The target was a PIN domain-containing protein from Cyanophyceae, the cyanobacteria; the chain used here may be one domain of a larger protein. Its binding site took in the strand from isoleucine to threonine in the ILLT motif, both ends of the chain, and several neighboring helices. The binder was an 81-residue miniprotein. All structures and binding outcomes here were computed, with no affinity measurement behind them.

Target sequence: MIHVVNLCEVYYNFYCDIGESETEKLIQELSDINIKTRFDLSSKFWRQVSQYKALIKRISLADCFALTLANQEKGILLTSDRKEFEPIIPLNICQINFIR

Starting binder: SRRRAARIIAEALGNPKKFAVFHLKNLDVLLLFRKLFQEHGIDDAETRRRVLARLAEKLGEDDPDRDIAELFAEAYAEVQQ

Predicted starting complex, target first:
């Protein structure tokens, strides 16, 4: 799964490089390989996002959406961003698996 | 390495019981899998899942000389049996 806020960042980056038509194909392929888009924005969810941002000032607000989703779903956060996420492992927010 | 990334992503996508939350700025592995699915004409979501599960097992083996595309083709052939 991926939060729509994190998907926005993916879409923006590819849109700039390959345009709308190819970017839409990419987004469809993510859905076709079982990557569900999540739209979680309940009062509890966004408050938790905000608390993580306040606690972990070094990561972006968008990163806090990914952390909150992983925490609430008891999922594994898959990230290539070792510099940003390795220091927060002791906080025990979620299981983190570094792709790189 | 690209091989390690491919194994981890294939394992996550191949296992329906584990929830993986994607935080990726670079999509090379996902684009590689998309290309390979297109090349082999694999359109079925369950077939795609089974292929990636088998690919993850093959990528976990101790043979760094094997190309990802070759292991993908083997995984697909095995899923079709």
């Amino acid at each position: 799964m991926i939060h729509v806020v994190n998907l926005c960042e993916v879409y923006y980056n590819f849109y700039c490089d390959i345009g709308e038509s190819e970017t839409e194909k990419l987004i469809q392929e993510l859905s076709d390989i079982n990557i569900k888009t999540r739209f979680d924005l309940s009062s509890k969810f966004w408050r938790q996002v905000s608390q993580y941002k306040a606690l972990i000032k070094r990561i972006s607000l968008a990163d806090c959406f990914a952390l909150t989703l992983a925490n609430q779903e008891k999922g594994i956060l898959l990230t290539s961003d070792r510099k940003e996420f390795e220091p927060i492992i002791p906080l025990n927010i979620c299981q983190i698996n570094f792709i790189r | 390495s690209r091989r390690r990334a491919a194994r981890i992503i294939a394992e996550a996508l191949g296992n329906p019981k584990k929830f993986a939350v994607f935080h990726l700025k670079n999509l090379d592995v996902l684009l590689l899998f998309r290309k390979l699915f297109q090349e082999h004409g694999i359109d079925d979501a369950e077939t795609r899942r089974r292929v990636l599960a088998r690919l993850a097992e093959k990528l976990g083996e101790d043979d760094p000389d094997r190309d990802i595309a070759e292991l993908f083709a083997e995984a697909y052939a095995e899923v079709q049996q």

In the starting model, binder residues 19 to 23 formed a short strand and its lead-in, making backbone hydrogen bonds to target M1, I76 and L78. The binder's first helix lay against target N97 and I99, and its second against target L26, E29, L30 and I33. Each trial made three substitutions in the parent, meaning the best binder up to that point.

Trial 1 introduced L31Q, R34A and A56G, and the variant was predicted to bind more favorably than the parent. On the binder's second helix, Q31 still touched target L26 and A34 still touched target E29, while position 56 stayed clear of the target. The backbone of binder A45 gained a hydrogen bond to target N34. Glutamine may suit a partly exposed position, but no single substitution could be credited. All three were carried forward.

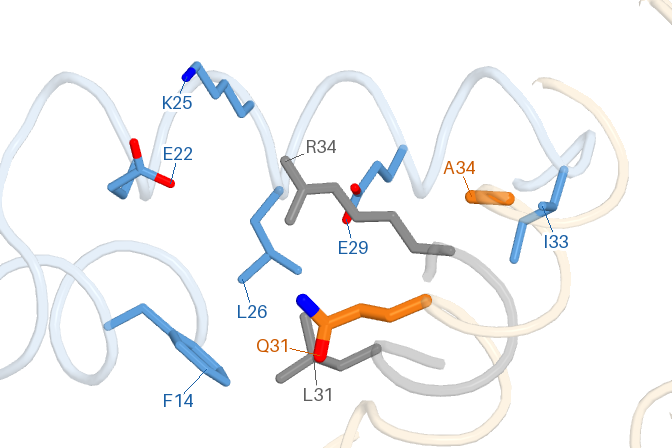
R34A and L31Q near target L26 and E29, with old side chains gray, new ones orange and target residues blue. Only one of the repeated predictions is pictured each time, with dashes for its possible hydrogen bonds; some don't hold up in repeat predictions, and the text doesn't count them.

Trial 2 tested K18F, L24V and Q31Y, for a large predicted loss of affinity. In the loop before the binder's strand, K18 had hydrogen-bonded to target Q95 and touched G75 and I76; phenylalanine, with no side-chain donor, kept only I76. V24 merely grazed the target, and Y31 added contact with target E29. The lost polar bond may have contributed.

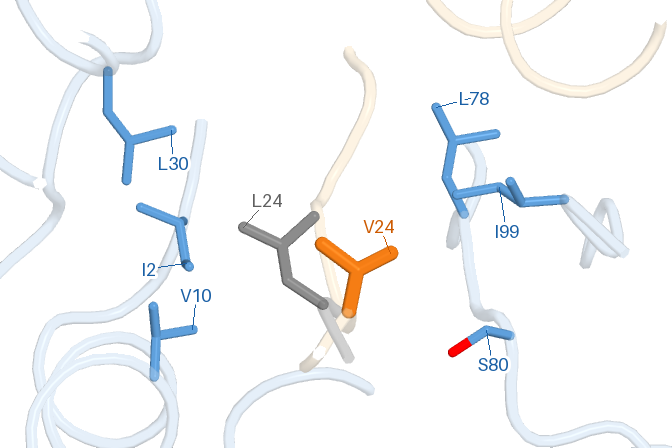
L24V with target V10, L78, S80 and I99.

In trial 3, R4K, I9R and L24F were predicted to leave a much poorer binder. No reliable pose emerged. In the parent's first helix, R4 had hydrogen-bonded to the backbone of target F98 and I9 had rested on target I99. A charged arginine was plausibly a poor partner for that isoleucine.

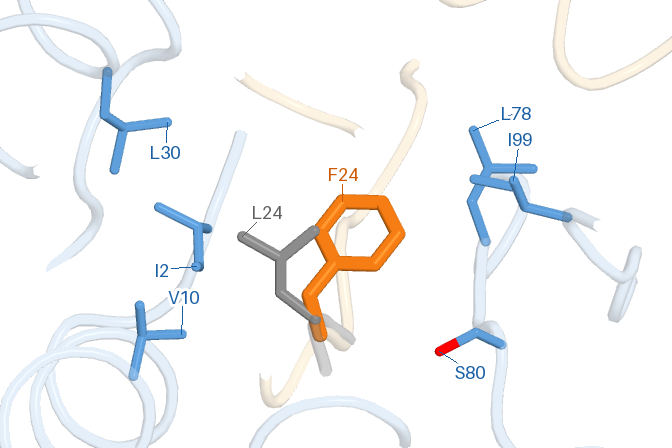
L24F with target V10, L78, S80 and I99.

With R4A, A12E and K25R in trial 4, predicted binding dropped sharply. Alanine at binder position 4 gave up the bond to target F98. E12 reached target L78 and hydrogen-bonded to N97, but placing a carboxylate against leucine may have cost more than that bond returned. R25 only brushed target S80.

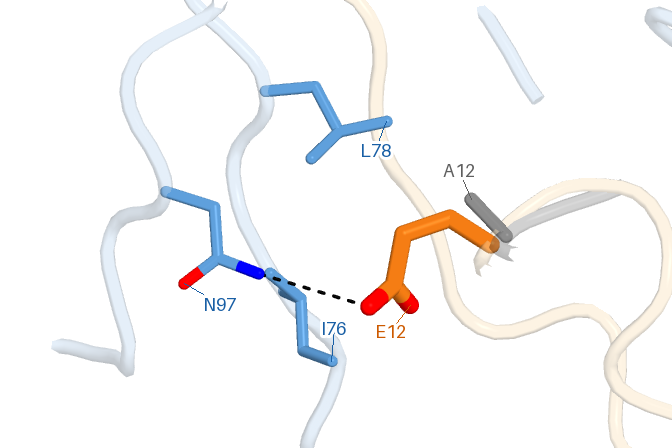
A12E with target I76, L78 and N97.

Trial 5 combined H23G, Q31N and A45P, and the modelled hold became much looser. The complex could not be placed with confidence. On the binder's strand, H23 had hydrogen-bonded to target D63 and T79 and leaned on F85, none of which glycine could reproduce. Proline also removed the backbone NH at position 45, where the parent had bonded to target N34.

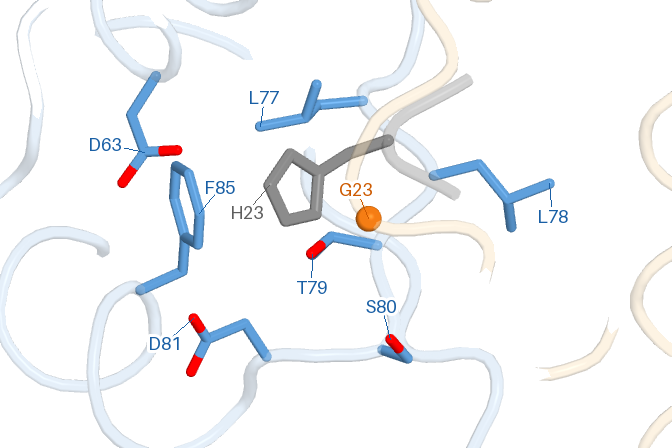
H23G with target D63, T79 and F85.

Trial 6 brought F19E, F22L and L24T, and the variant was predicted to perform far better than the parent. E19 preserved the contact with target M1 and the backbone bond to I76. L22 kept its backbone bond to target M1, while its side chain traded I35 and L78 for I2. Just past the strand, L24 had scarcely reached target V10, whereas T24 hydrogen-bonded to target S80 and sat against I99.

Binder H23 also gained contact with target A66 and backbone bonds to T79 and S80. Threonine offers both a hydroxyl and a methyl group, which probably suited this mixed surface and helped extend the strand pairing, although its share was not isolated. This variant became the parent.

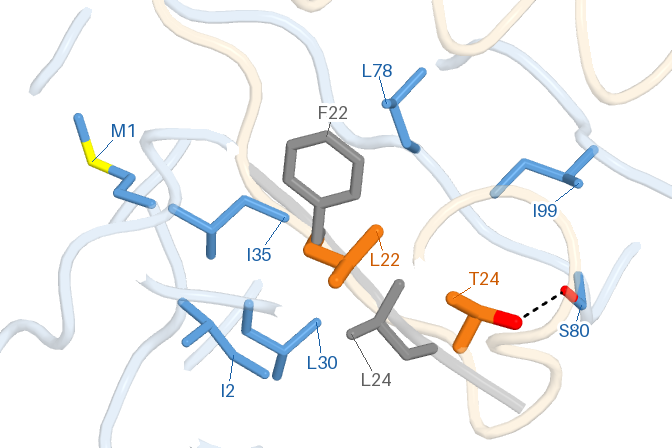
F22L and L24T with target M1, I2, S80 and I99.

Trial 7 made E19K, A20G and H23T, and the variant was predicted to bind far less favorably. K19 formed a salt bridge with target E73, but G20 lost contact with target L78. T23 retained only glancing contacts in place of the histidine's network, and binder T24 lost its bond to target S80. The new ion pair apparently could not offset a loosened strand.

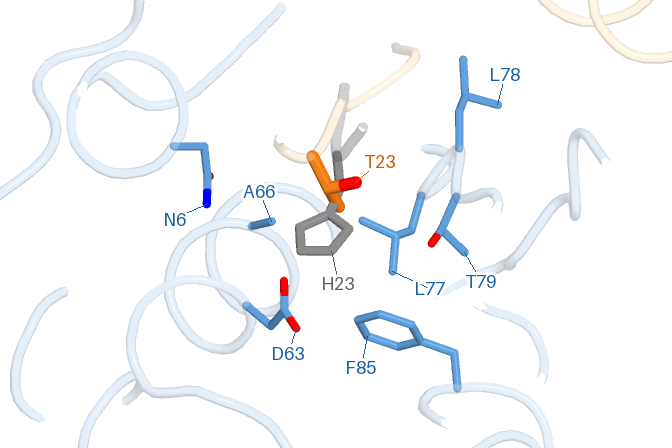
H23T with target D63, A66, T79 and F85.

For I8W, A12F and L27Y in trial 8, the prediction was a large loss of affinity. W8 remained marginal, F12 added target I76 to L78, and Y27, in the loop after the strand, exchanged target L26 for V10 and N13 while keeping F14. Binder L22 and K25 lost contacts, suggesting that the bulkier rings disturbed the fit.

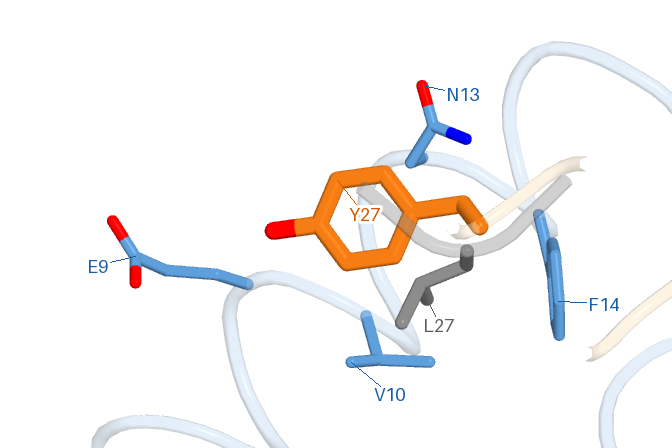
L27Y with target V10, N13 and F14, the old binder overlaid on the new pose.

Trial 9, with E19K, T24F and Q31L, was expected to give a poorer binder. K19 again paired with target E73. F24 lay against target L78 and I99 but could not hydrogen-bond to S80, and L31 kept target L26 while losing the bond that the parent's Q31 made to E29. Losing those two polar contacts may have outweighed the additions.

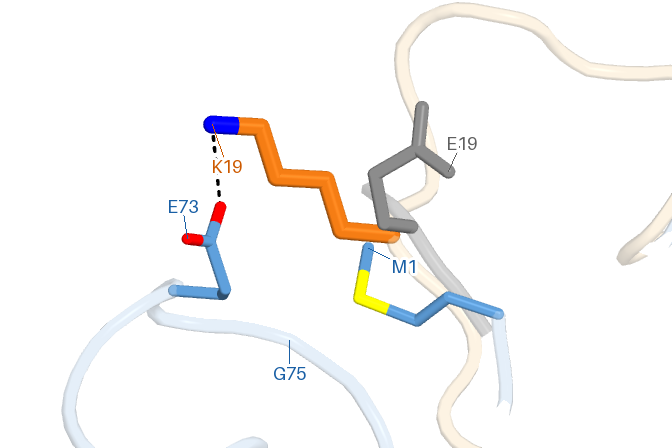
E19K with target M1, E73 and G75.

Given E19Y, T24P and N26D in trial 10, computed binding fell steeply. Y19 kept the existing contacts, and D26, in the loop, gained a salt bridge to target R100 and a hydrogen bond to S80. P24, however, left target S80 and I99 for N6 and V10, and binder H23 lost its backbone bond to target T79. Proline may have distorted the exit from the strand.

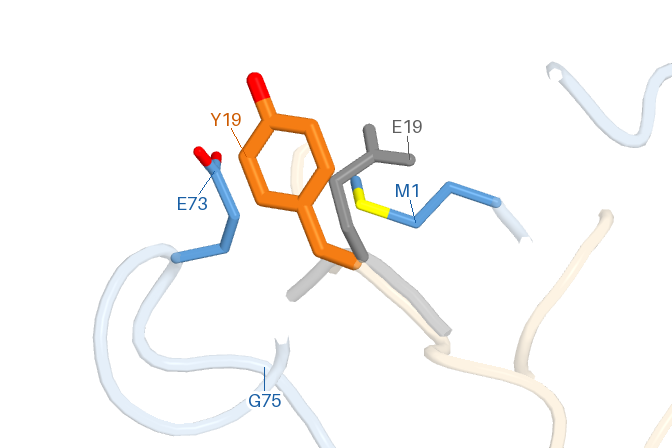
E19Y with target M1, E73 and G75.

Trial 11 changed I9Y, A12E and K25Q, and the predicted grip was much looser. The binder adopted a different pose, with positions 9 and 12 no longer resting on target I99 and L78. Q25 left target E9 and N13 and hydrogen-bonded to D63, T79 and D81. Losing the first helix's nonpolar contacts may have prompted the shift.

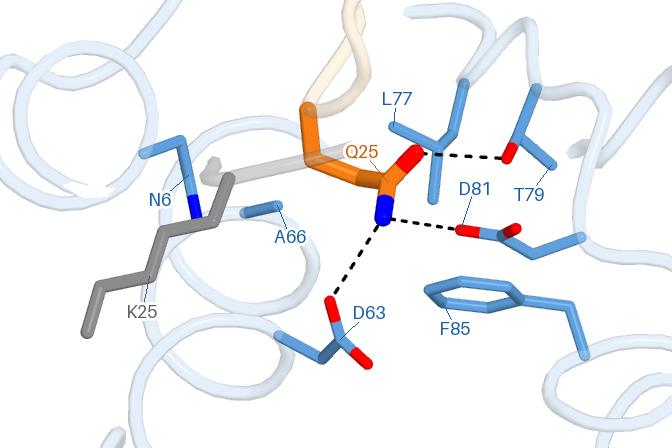
K25Q with target D63, T79 and D81, the old binder overlaid on the new pose.

In trial 12, the V21W, K25F and K35N variant performed far worse than the parent in the prediction. No dependable arrangement was found. Binder V21 had nestled among target M1, L69, A70 and L77, a pocket probably too small for tryptophan. K25 had touched target E9 and N13, while K35 had made no lasting contact.

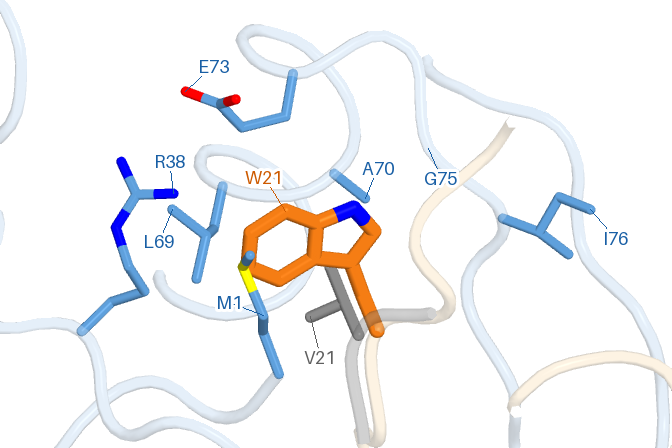
V21W with target M1, L69 and A70.

Trial 13 introduced A20V, L30W and R48T, and computed binding was much less favorable. V20 and W30 kept their predecessors' partners, so their added bulk reached nothing new. In the binder's third helix, R48 had hydrogen-bonded to target N34 and the backbone of D32; the short threonine only touched N34. Binder K18 and Q31 also lost hydrogen bonds.

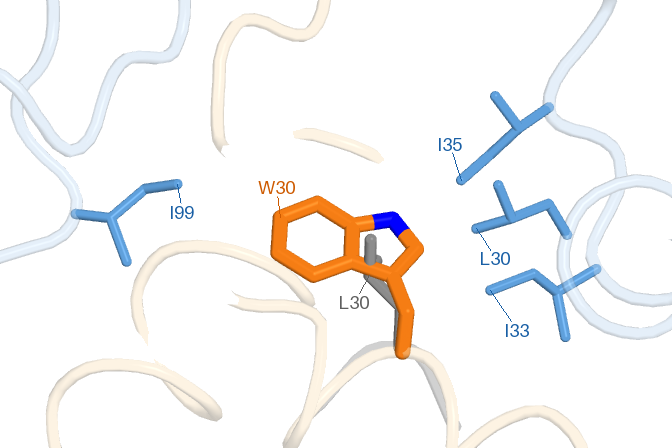
L30W with target L30, I33 and I35.

Trial 14 tested A20V, A34L and R48L, with a large loss of affinity predicted. V20 and L34 found no new partners, and L48 only skimmed target D32, I33 and N34. Arginine's reach and hydrogen-bond donors seemed suited to this polar helix end, but both trials that replaced it also carried A20V, leaving the cause unresolved.

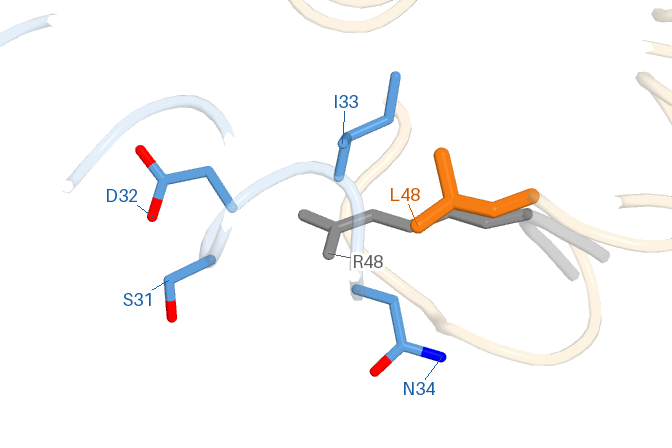
R48L with target D32, I33 and N34.

In trial 15, A5G, A12P and L22K were predicted to make a far poorer binder. The pose was too uncertain to interpret. Glycine and proline both tend to destabilize helices, and here they entered the first helix, where A12 had met target L78. Lysine put a charge where binder L22 had met target I2.

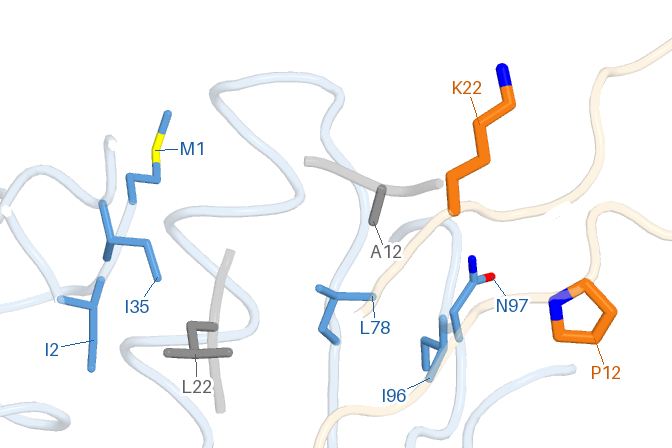
A12P and L22K with target I2, I35 and L78, the variant overlaid on the earlier design's pose.

With A5M, E19L and Q31N in trial 16, predicted binding dropped. M5 made fuller contact with target I99, and L19 preserved the glutamate's contacts. The shorter N31 still hydrogen-bonded to target E29 but no longer reached L26. These modest changes did not clearly explain the result.

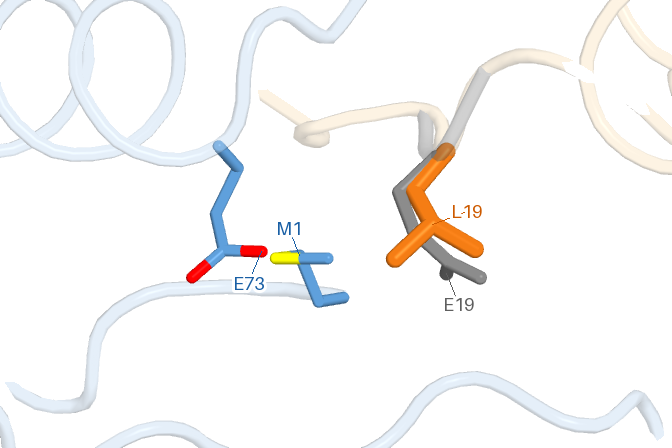
E19L with target M1 and E73.

Trial 17 combined R4M, L13I and F37E, and the modelled hold loosened greatly. No trustworthy complex was obtained. Methionine removed a positive charge near target R82, which should have eased repulsion, but glutamate replaced the ring of binder F37 that had covered target I33. That mismatch was one possible cause.

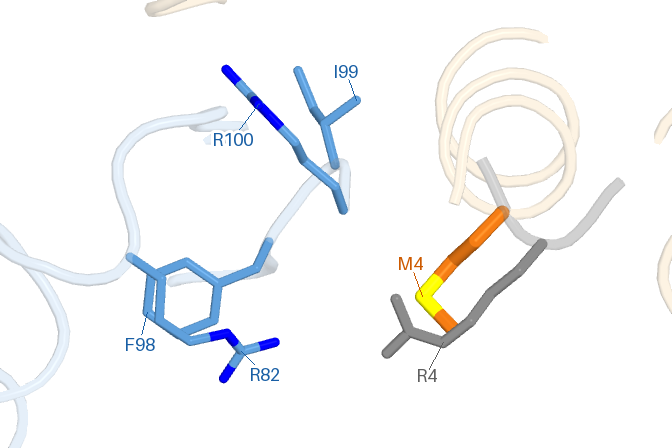
R4M with target R82, F98 and I99.

Trial 18 made L22K, Q31E and K35L, and the variant was expected to perform far worse than the parent. As before with K22, there was no convincing pose. Besides putting lysine at a nonpolar position, it replaced binder Q31, which had hydrogen-bonded to target E29, with a glutamate likely to repel that residue.

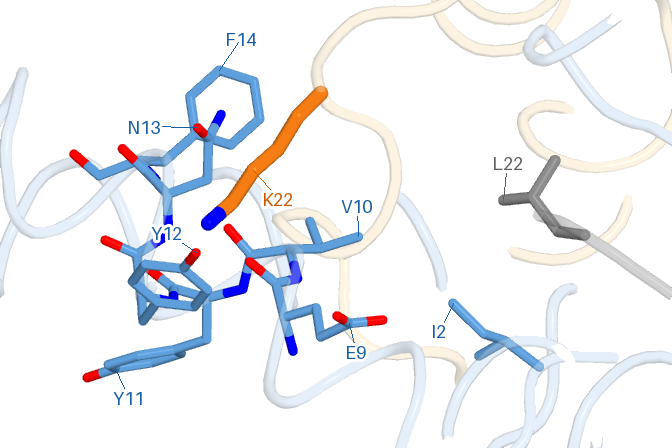
L22K with target I2, V10 and F14, the variant overlaid on the earlier design's pose.

Trial 19 brought H23T, L30A and Q31R, and the variant was predicted to bind less favorably than the parent. T23 kept target A66 and the backbone bond to L78 but lost D63, T79, S80 and F85. A30 largely withdrew from target L30, I33 and I35. R31 formed salt bridges with target E22 and E29, though near the like charge of target K25, and these apparently did not repay the losses.

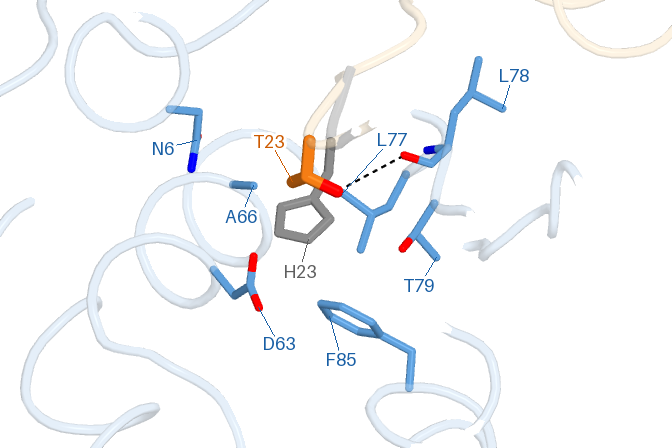
H23T with target D63, A66, T79 and F85.

The best design overall came from trial 6. It carried F19E, F22L, L24T, L31Q, R34A and A56G, had a confidently modelled interface, and was predicted to bind far better than the start.

Final binder: SRRRAARIIAEALGNPKKEAVLHTKNLDVLQLFAKLFQEHGIDDAETRRRVLARLGEKLGEDDPDRDIAELFAEAYAEVQQ

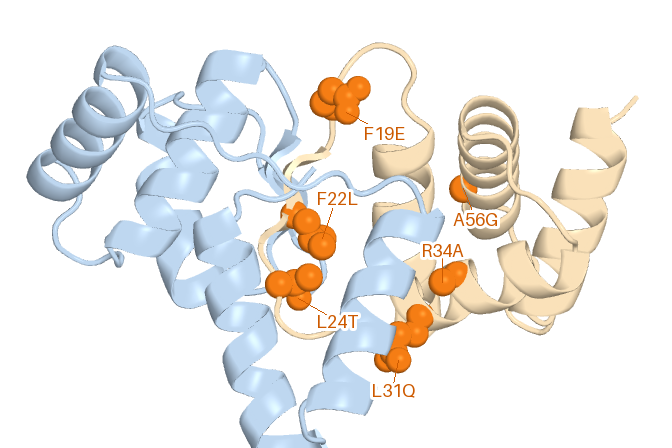
The whole final complex, with the target pale blue, the binder pale orange and side chains that differ from the start as orange spheres.

Because substitutions came in threes, preferences at single positions remained inferences. The predictions favored a binder strand paired with target M1 and the stretch from I76 to S80. Along it they favored small A20 against target L78, compact V21 in the pocket by L69 and A70, nonpolar L22 against I2, H23 bonding to D63 and T79, and T24 bridging S80 and I99.

Around that strand, they favored nonpolar binder residues at 9, 12, 27, 30 and 37, meeting target I99, L78, F14, L30 and I33 respectively. Long polar side chains suited the rim: binder K18 at target Q95, Q31 at L26 and E29, and R48 at D32 and N34. They disfavored charges on nonpolar patches, large rings in snug positions, glycine or proline in the strand or first helix, and salt bridges gained while the central hydrogen bonds were lost.